# Fitting a minibinder to a DUF3131 domain

The surface this binder covers is mostly helical, with nonpolar patches, scattered polar side chains and a few stretches of loop. It belongs to a DUF3131 domain-containing protein from Enterobacteriaceae. An 88-residue minibinder lies against it, mainly through its third and fourth helices. All structures and outcomes here are computed, and none has been tested by experiment.

Target sequence: GARVAWQYYVNNTQPNGLANAHDGEPWLSLWSVGSYLFAVVAAEQLHIVTAAEGDERIAAALFTLGQLPLNAQGLPAAQYHADTLHILGNPDSSAIGMGRLLTALQTLLWRYPQHAAAVRDLFNQWRVGALISNSPASQAAAPLHHWALA

Starting binder: NDEKKELLEILKNYLKEYFEKTGKKDDGRIDKLIDRILKSDASTDEIKDLIFTIKFVLKMAEKDDDEDDDEVIEVVAEQLEIFLKFFQ

Here is the predicted structure of the unmutated complex.
């Protein structure tokens, strides 16, 4: 059950705090990082890990997400080498992968105020509001909830 | 509660536009999830955050002709289900 699913992440987390997309394969995707963050939250809620371990894992993942090279549009690419963080293949981002990752990051904003500043920094770094707006300059660095109505 | 209704109608309109552009149909699943969000303990700020992530996915998918529309719809449904787990 849940402990078996969690054991995958125990076995496949890189020293930088991000998890591989597949067992034993040294690459990751935006989808897989989002899935990892959900798994950490779930493992804490199910008492598979302590709150302290959950916080450490989330903090490490958020820090490393901030180190990702961005594509020409200022967004994360769809895939990266898991250990070097070099862009893997096509530098285009992924709607599906970013959707998963942003949803995971938003659960951290909603439930983990200790991580909220780091999440907001990522959203600002990635200029997420600029993609949504017809006037990207006016939306830069806006708070997340402000961008929902732009 | 009136603000929540307005926000969720905005979300329904974004999704209606996407379904019309792609020719896809919602079997009522997404509307039911949105109705449950109206009844939830979620604040208007949390609903705005939800709308933002759904808008982002839809806008990204609109710009990528190779994106699978059925898979995009499943991601949106998942976002709504996850939201409900936190605010139900």
């Amino acid at each position: 059950g849940a402990r078996v699913a969690w054991q995958y992440y125990v076995n496949n987390t890189q020293p930088n705090g991000l998890a591989n997309a597949h067992d034993g394969e040294p690459w990751l995707s935006l989808w897989s990082v989002g899935s990892y963050l959900f798994a950490v939250v779930a493992a804490e809620q199910l008492h598979i890990v302590t709150a302290a371990e959950g916080d450490e894992r989330i903090a490490a993942a958020l820090f490393t997400l901030g180190q990702l090279p961005l594509n020409a549009q200022g967004l994360p690419a769809a895939q990266y080498h898991a250990d070097t963080l070099h862009i893997l293949g096509n530098p285009d981002s992924s709607a599906i992968g970013m959707g998963r990752l942003l949803t995971a990051l938003q659960t951290l904003l909603w439930r983990y105020p200790q991580h909220a500043a780091a999440v907001r920094d990522l959203f600002n770094q990635w200029r997420v509001g600029a993609l949504i707006s017809n006037s990207p300059a006016s939306q830069a660095a806006a708070p997340l909830h402000h961008w929902a109505l732009a | 509660n009136d603000e929540k209704k307005e926000l969720l109608e905005i979300l329904k309109n974004y999704l209606k536009e996407y379904f019309e552009k792609t020719g896809k149909k919602d079997d009522g699943r997404i509307d039911k999830l949105i109705d449950r969000i109206l009844k939830s303990d979620a604040s208007t700020d949390e609903i705005k955050d939800l709308i933002f992530t759904i808008k982002f996915v839809l806008k990204m998918a609109e710009k990528d002709d190779d994106e699978d529309d059925d898979e995009v719809i499943e991601v949106v449904a998942e976002q709504l289900e996850i939201f409900l787990k936190f605010f139900q």

Each trial swaps binder residues in the baseline, the best design up to that point.

## The surface around target Ala95 and Gly99

In what direction, if any, would Val57→Lys move predicted binding? Sharply downward. Val57, on helix 3, only grazes target Ala95 and Gly99, yet with lysine there the complex cannot be modelled reliably. Such small target residues let a helix approach closely, probably leaving little room for a long side chain or for water around its charge. The baseline stands.

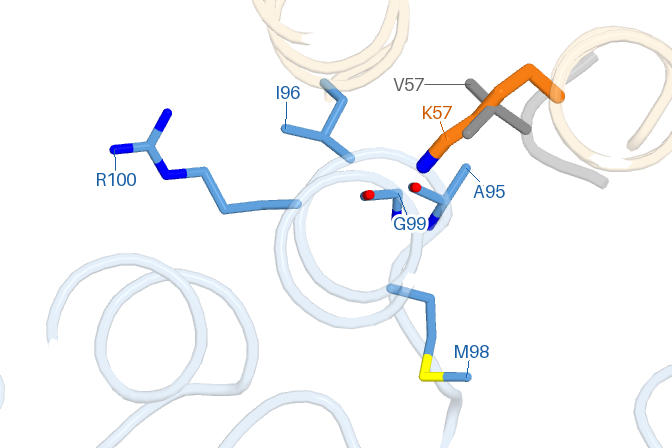
Val57→Lys laid onto the earlier pose near target Ala95 and Gly99, with the old side chain gray, the new one orange and target residues blue. Only one of the repeated predictions is pictured each time, with dashes for its possible hydrogen bonds; only those that persist from model to model count as bonds in the text.

Does Ile30→Ala + Met60→Leu improve the fit to the target? Yes, predicted binding improves. Position 30, on helix 2, has no lasting target contact as either residue. On helix 3, Met60 rests against target Ser93, Ala95 and Leu131, while Leu60 trades Leu131 for Met98. A less flexible hydrophobic side chain may settle better here, though neither swap is tested alone. Both enter the baseline.

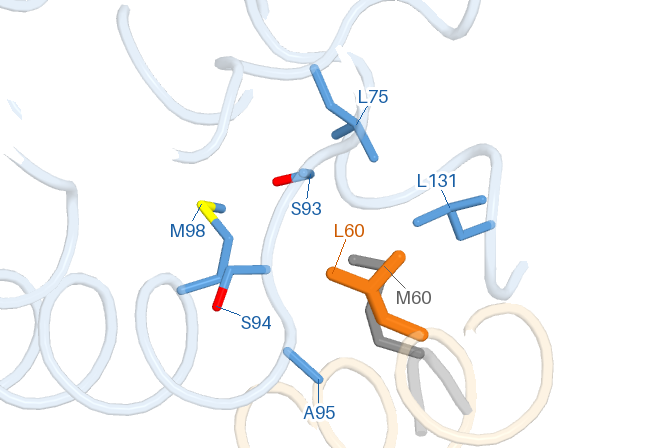
Met60→Leu beside target Ser93, Ala95, Met98 and Leu131.

Is binding lost with Gln79→Ala? No, the prediction is a gain. Gln79, on helix 4, presses against target Thr103 and hydrogen-bonds to it, whereas alanine hardly reaches it. Fewer contacts do not explain an improvement. Perhaps the bond fails to repay the cost of burying a polar amide, or alanine, a good helix former, lets the surfaces sit more comfortably. Ala79 is carried forward.

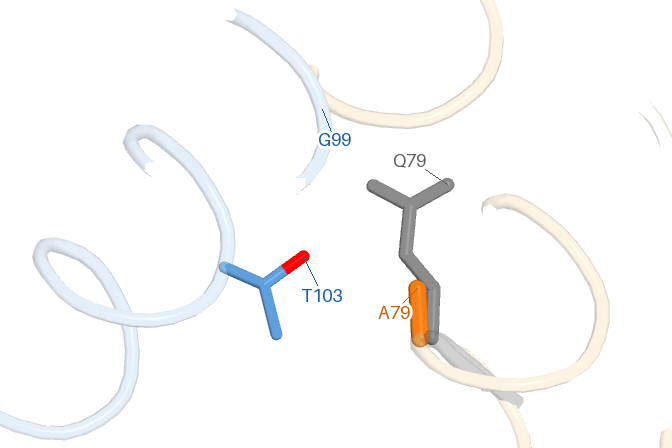
Gln79→Ala opposite target Gly99 and Thr103.

## The edges of the covered surface

Which way, if any, does Lys59→Trp shift predicted binding? It stays about level. Lys59, on helix 3, has no consistent partner in this baseline. Tryptophan reaches target Leu75, but binder Lys55 loses its hydrogen bond to the backbone of target Ala150. The added hydrophobic contact brings no net benefit, and lysine stays.

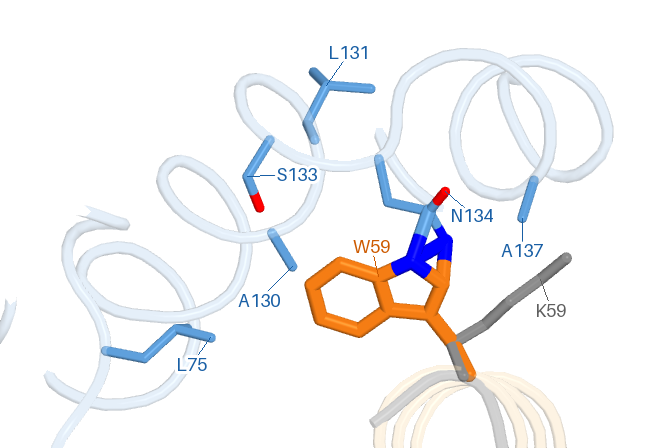
Lys59→Trp near target Leu75 and Leu131.

Does Asp45→Lys + Val75→Lys make the interface more complementary? No, predicted binding is far worse, and no dependable bound arrangement emerges. In the baseline, Asp45 on helix 3 touches target His145 and hydrogen-bonds to it through its own backbone. Val75 on helix 4 lies against target Ile96 and Gly99. A lysine in that nonpolar spot, close to target Arg100, is a plausible culprit, but the charge reversal at 45 could also matter. Both swaps are dropped.

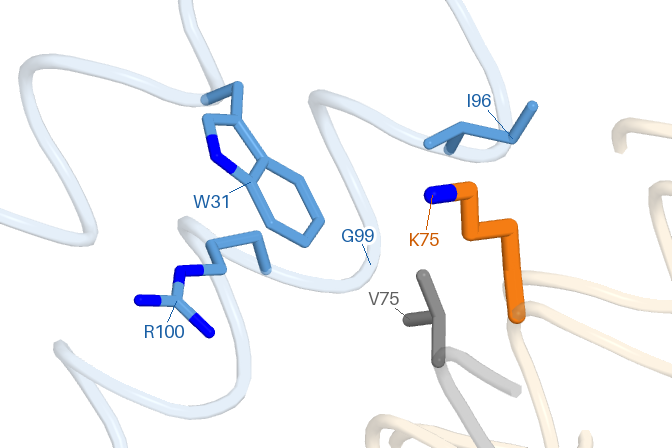
Val75→Lys with target Trp31, Ile96, Gly99 and Arg100.

Does Lys59→Val cost any binding? No, it is predicted to be roughly preserved. Valine just brushes target Ile132, and the bond from binder Lys55 to target Ala150 again disappears. Since a large aromatic and a small branched residue both fare like lysine, position 59 appears undemanding. The baseline is unchanged.

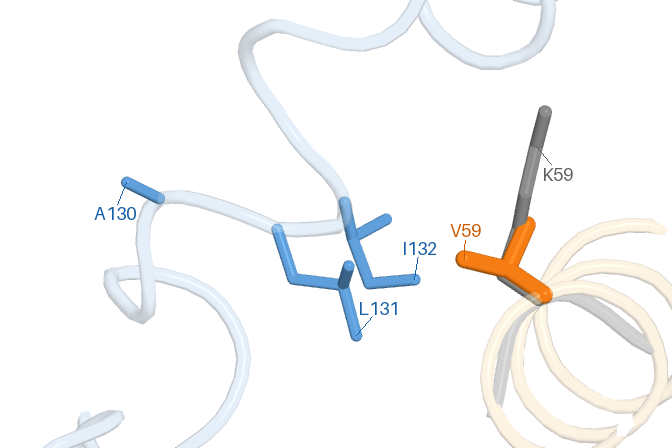
Lys59→Val beside target Ala130, Leu131 and Ile132.

Where does Lys48→Arg take predicted binding? Nowhere in particular. Lys48, on helix 3, leans on target His145, and arginine keeps the positive charge with a fainter touch. Elsewhere, binder Phe52 gains target Val128 and Ile132, and binder Lys55 bonds to the Ile132 backbone, while binder Thr53, Phe56 and Phe86 each give up some packing. These shifts seem to balance, and Lys48 remains.

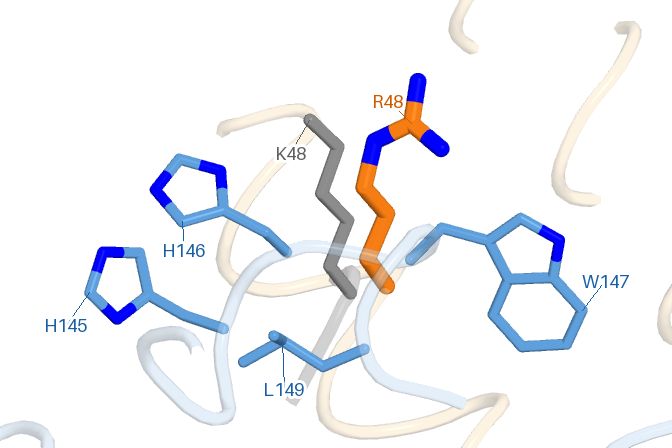
Lys48→Arg near target His145, His146 and Leu149.

## The inward face of helix 3

Does Leu50→Ser + Val57→Tyr improve the match between the surfaces? No, predicted binding falls steeply, and the binder's placement becomes uncertain. Leu50 has only a glancing contact with target Gln106, while Val57 sits against target Ala95. Tyrosine may be too bulky there, echoing lysine, although serine at 50 could also weaken the binder's own hydrophobic packing. Neither swap is kept.

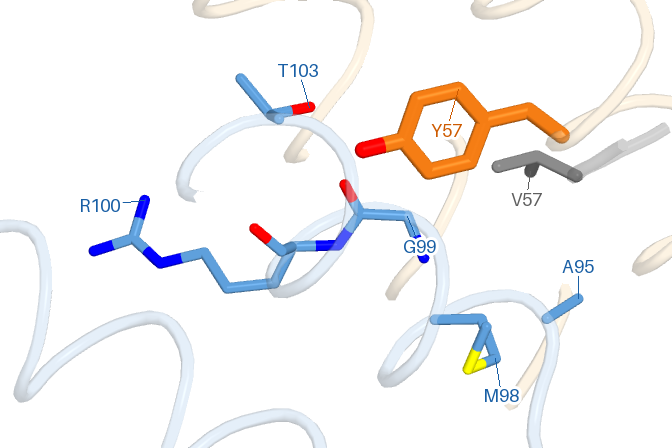
Val57→Tyr laid onto the earlier pose near target Ala95, Met98 and Gly99.

Is binding lost with Phe52→Tyr + Val57→His? Yes, it is predicted to decline severely, with no trustworthy model of the complex. Baseline Phe52 nestles against target Leu144 and Trp147, where an added hydroxyl might lack a partner. Histidine puts another larger side chain opposite target Ala95. Crowding at 57 would fit the earlier trials, but these swaps cannot be separated. The baseline holds.

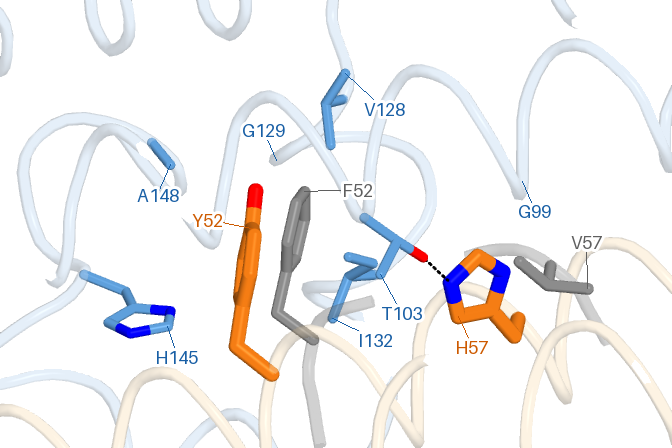
Phe52→Tyr + Val57→His with target Gly99, Val128, Ile132 and Ala148.

In what direction would Phe52→Trp move predicted binding? It stays roughly put. The larger ring leaves target Leu144 and Trp147 for Val128, Ile132, Ala142 and Pro143, and the binder shifts. Binder Phe56 trades target Ala130 for Val128 and Leu131, while binder Lys55 loses its Ala150 bond and leans on Ile132. This hydrophobic region apparently accommodates either ring by rearranging. Phe52 is retained.

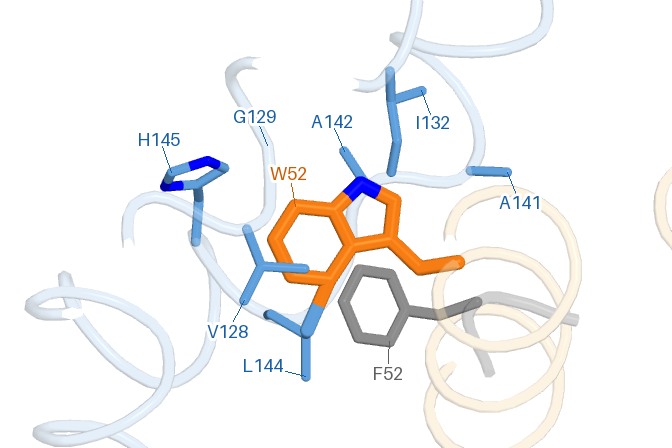
Phe52→Trp among target Val128, Ile132, Ala142 and Leu144.

## Target Leu149, Arg100 and the helix bearing Gln106

Does Leu7→Trp + Glu78→Val give a better fit? No, predicted binding worsens greatly, and the binder finds no convincing position. In the baseline, Leu7 on helix 1 meets target Leu149, and Glu78 on helix 4 forms a salt bridge with target Arg100. Valine cannot make that bridge, and tryptophan may crowd the loop holding Leu149. Either could be responsible, and both are discarded.

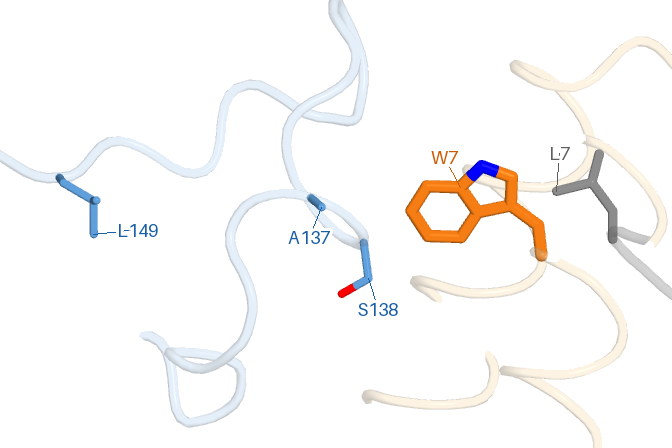
Leu7→Trp near target Ala137, Ser138 and Leu149.

Does the binder give up any binding with Thr53→Ile? No, it is predicted to gain. Thr53, on helix 3, touches target Leu102 and hydrogen-bonds to target Gln106. Isoleucine surrenders that bond but packs against Leu102, Gln106 and Leu144. Binder Asp49 now bonds to Gln106 through its side chain instead of its backbone, binder Lys48 reaches target Ala148, and binder Phe56 leaves target Ala130. Isoleucine probably fills the space between the leucines better while Gln106 keeps a polar partner. Ile53 joins the baseline.

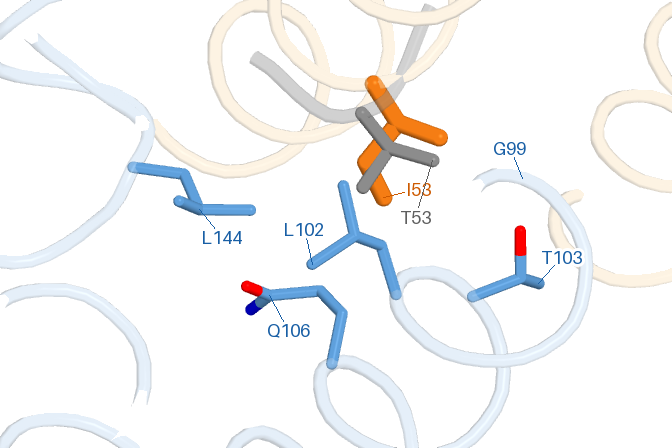
Thr53→Ile among target Leu102, Gln106 and Leu144.

How, if at all, does Val57→Thr + Lys85→Asp move predicted binding? It remains about the same. Threonine keeps valine's contact with target Ala95 and adds Gly99, while position 85 on helix 4 has no regular target partner either way. Binder Leu60 and Glu67 also pick up target Ser94. Threonine is nearly valine's shape, which suggests that 57 accepts some polarity if the side chain stays small. Neither swap is adopted.

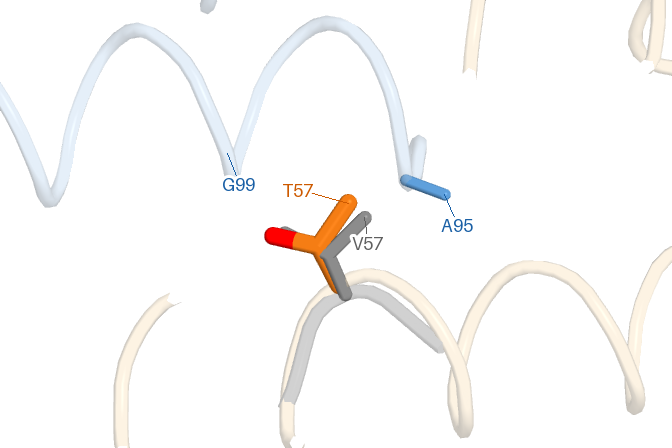
Val57→Thr facing target Ala95 and Gly99.

## Around target His145 and Trp110

Does Lys48→Glu + Lys55→Ile improve complementarity? No, predicted binding worsens. Glu48 touches target Leu144 in place of His145 and Ala148. Ile55 keeps target Ile132 but cannot hydrogen-bond to the Ala150 backbone. Binder Leu7, Asp45 and Glu46 lose packing on target Leu149, His145 and Trp110, respectively, although binder Asp49 and Lys59 form new hydrogen bonds. Earlier variants shed the Ala150 bond harmlessly, so the wider loosening or the drop in positive charge seems a likelier cause. Both lysines stay.

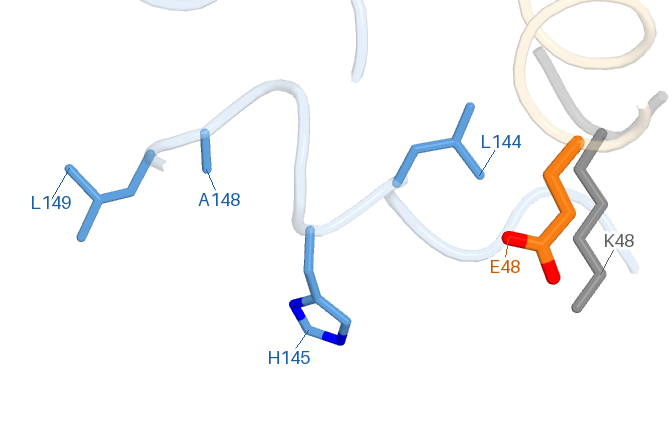
Lys48→Glu beside target Leu144, His145 and Ala148.

Is binding lost with Glu46→Val + Ile82→Ser? Yes, the predicted decline is large. On helix 3, Val46 touches target Trp110 as glutamate does. On helix 4, Ile82 packs against target Phe38 and Thr103, whereas serine keeps Phe38, loses Thr103 and hydrogen-bonds to Thr107. Binder Phe83 gains target Gln106, and binder Lys63 leaves target Leu131. The new bond may be poor compensation for lost hydrophobic bulk, though valine, a weaker helix former, could share the blame. The pair is set aside.

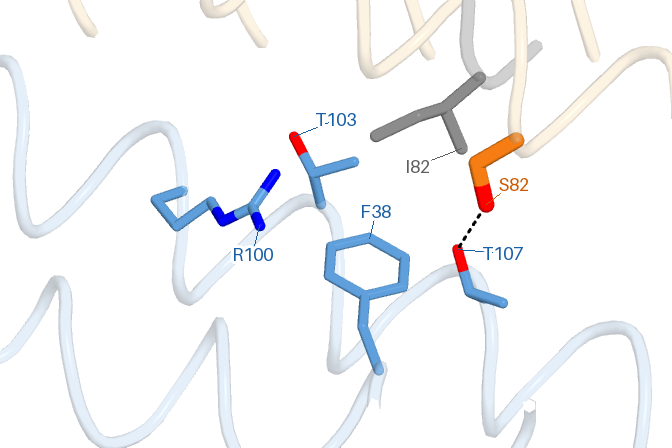
Ile82→Ser among target Phe38, Thr103 and Thr107.

Which way would Glu46→Gln move predicted binding? Neither way to speak of. Glutamine lies on target Trp110 just as glutamate does, so the negative charge appears dispensable when the shape is kept. Glu46 remains.

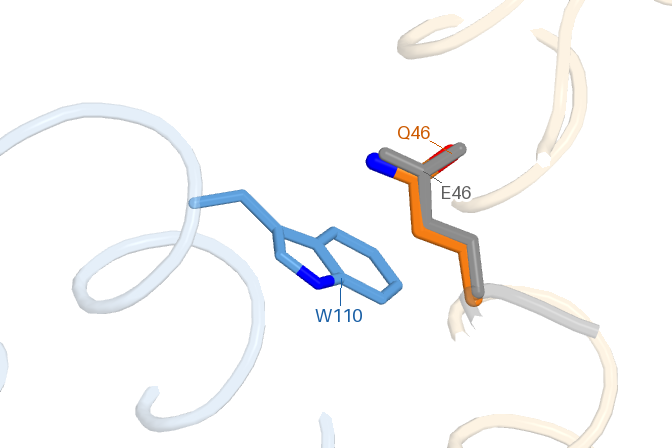
Glu46→Gln against target Trp110.

## The whole interface

The best design carries Ile30→Ala + Met60→Leu + Gln79→Ala + Thr53→Ile. Its predicted binding is far better than the starting binder's, and its interface is modelled with confidence.

Final binder: NDEKKELLEILKNYLKEYFEKTGKKDDGRADKLIDRILKSDASTDEIKDLIFIIKFVLKLAEKDDDEDDDEVIEVVAEALEIFLKFFQ

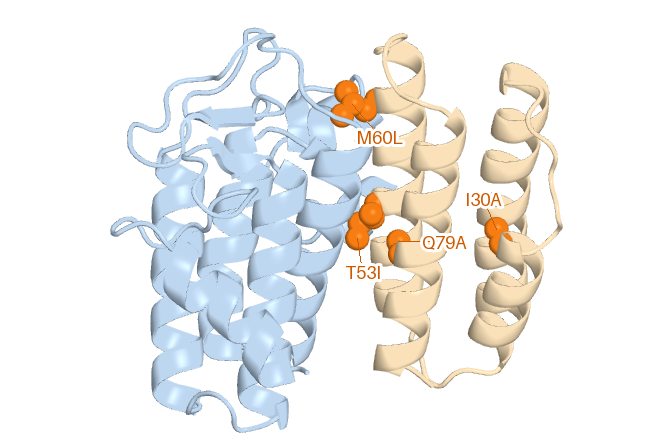
The final complex, with the target pale blue, the binder pale orange and side chains that differ from the start as orange spheres.

The predictions favor a hydrophobic face on helix 3. Binder Phe52 and Phe56 cover the target patch around Val128 and Ile132, with tryptophan also tolerated at 52. Isoleucine suits 53, between target Leu102 and Leu144, and Leu60 meets target Ala95 and Met98. On helix 4, alanine is preferred to glutamine at 79, while binder Val75 and Ile82 supply nonpolar packing and Phe83, Phe86 and Phe87 gather at target Trp110.

Polar contacts border this face. Binder Asp49 bonds to target Gln106, Trp110 and His145, Glu67 to the backbone of target Ala95 and Ile96, and Glu78 to target Arg100. Position 59 allows varied side chains, 48 takes lysine or arginine, and 46 takes glutamate or glutamine.

Above all, the predictions favor keeping 57 small, as valine or threonine. They also caution against charge at 75, loss of the acid at 78, a small polar residue at 82 and replacing both lysines at 48 and 55, though each of these warnings rests on a paired swap.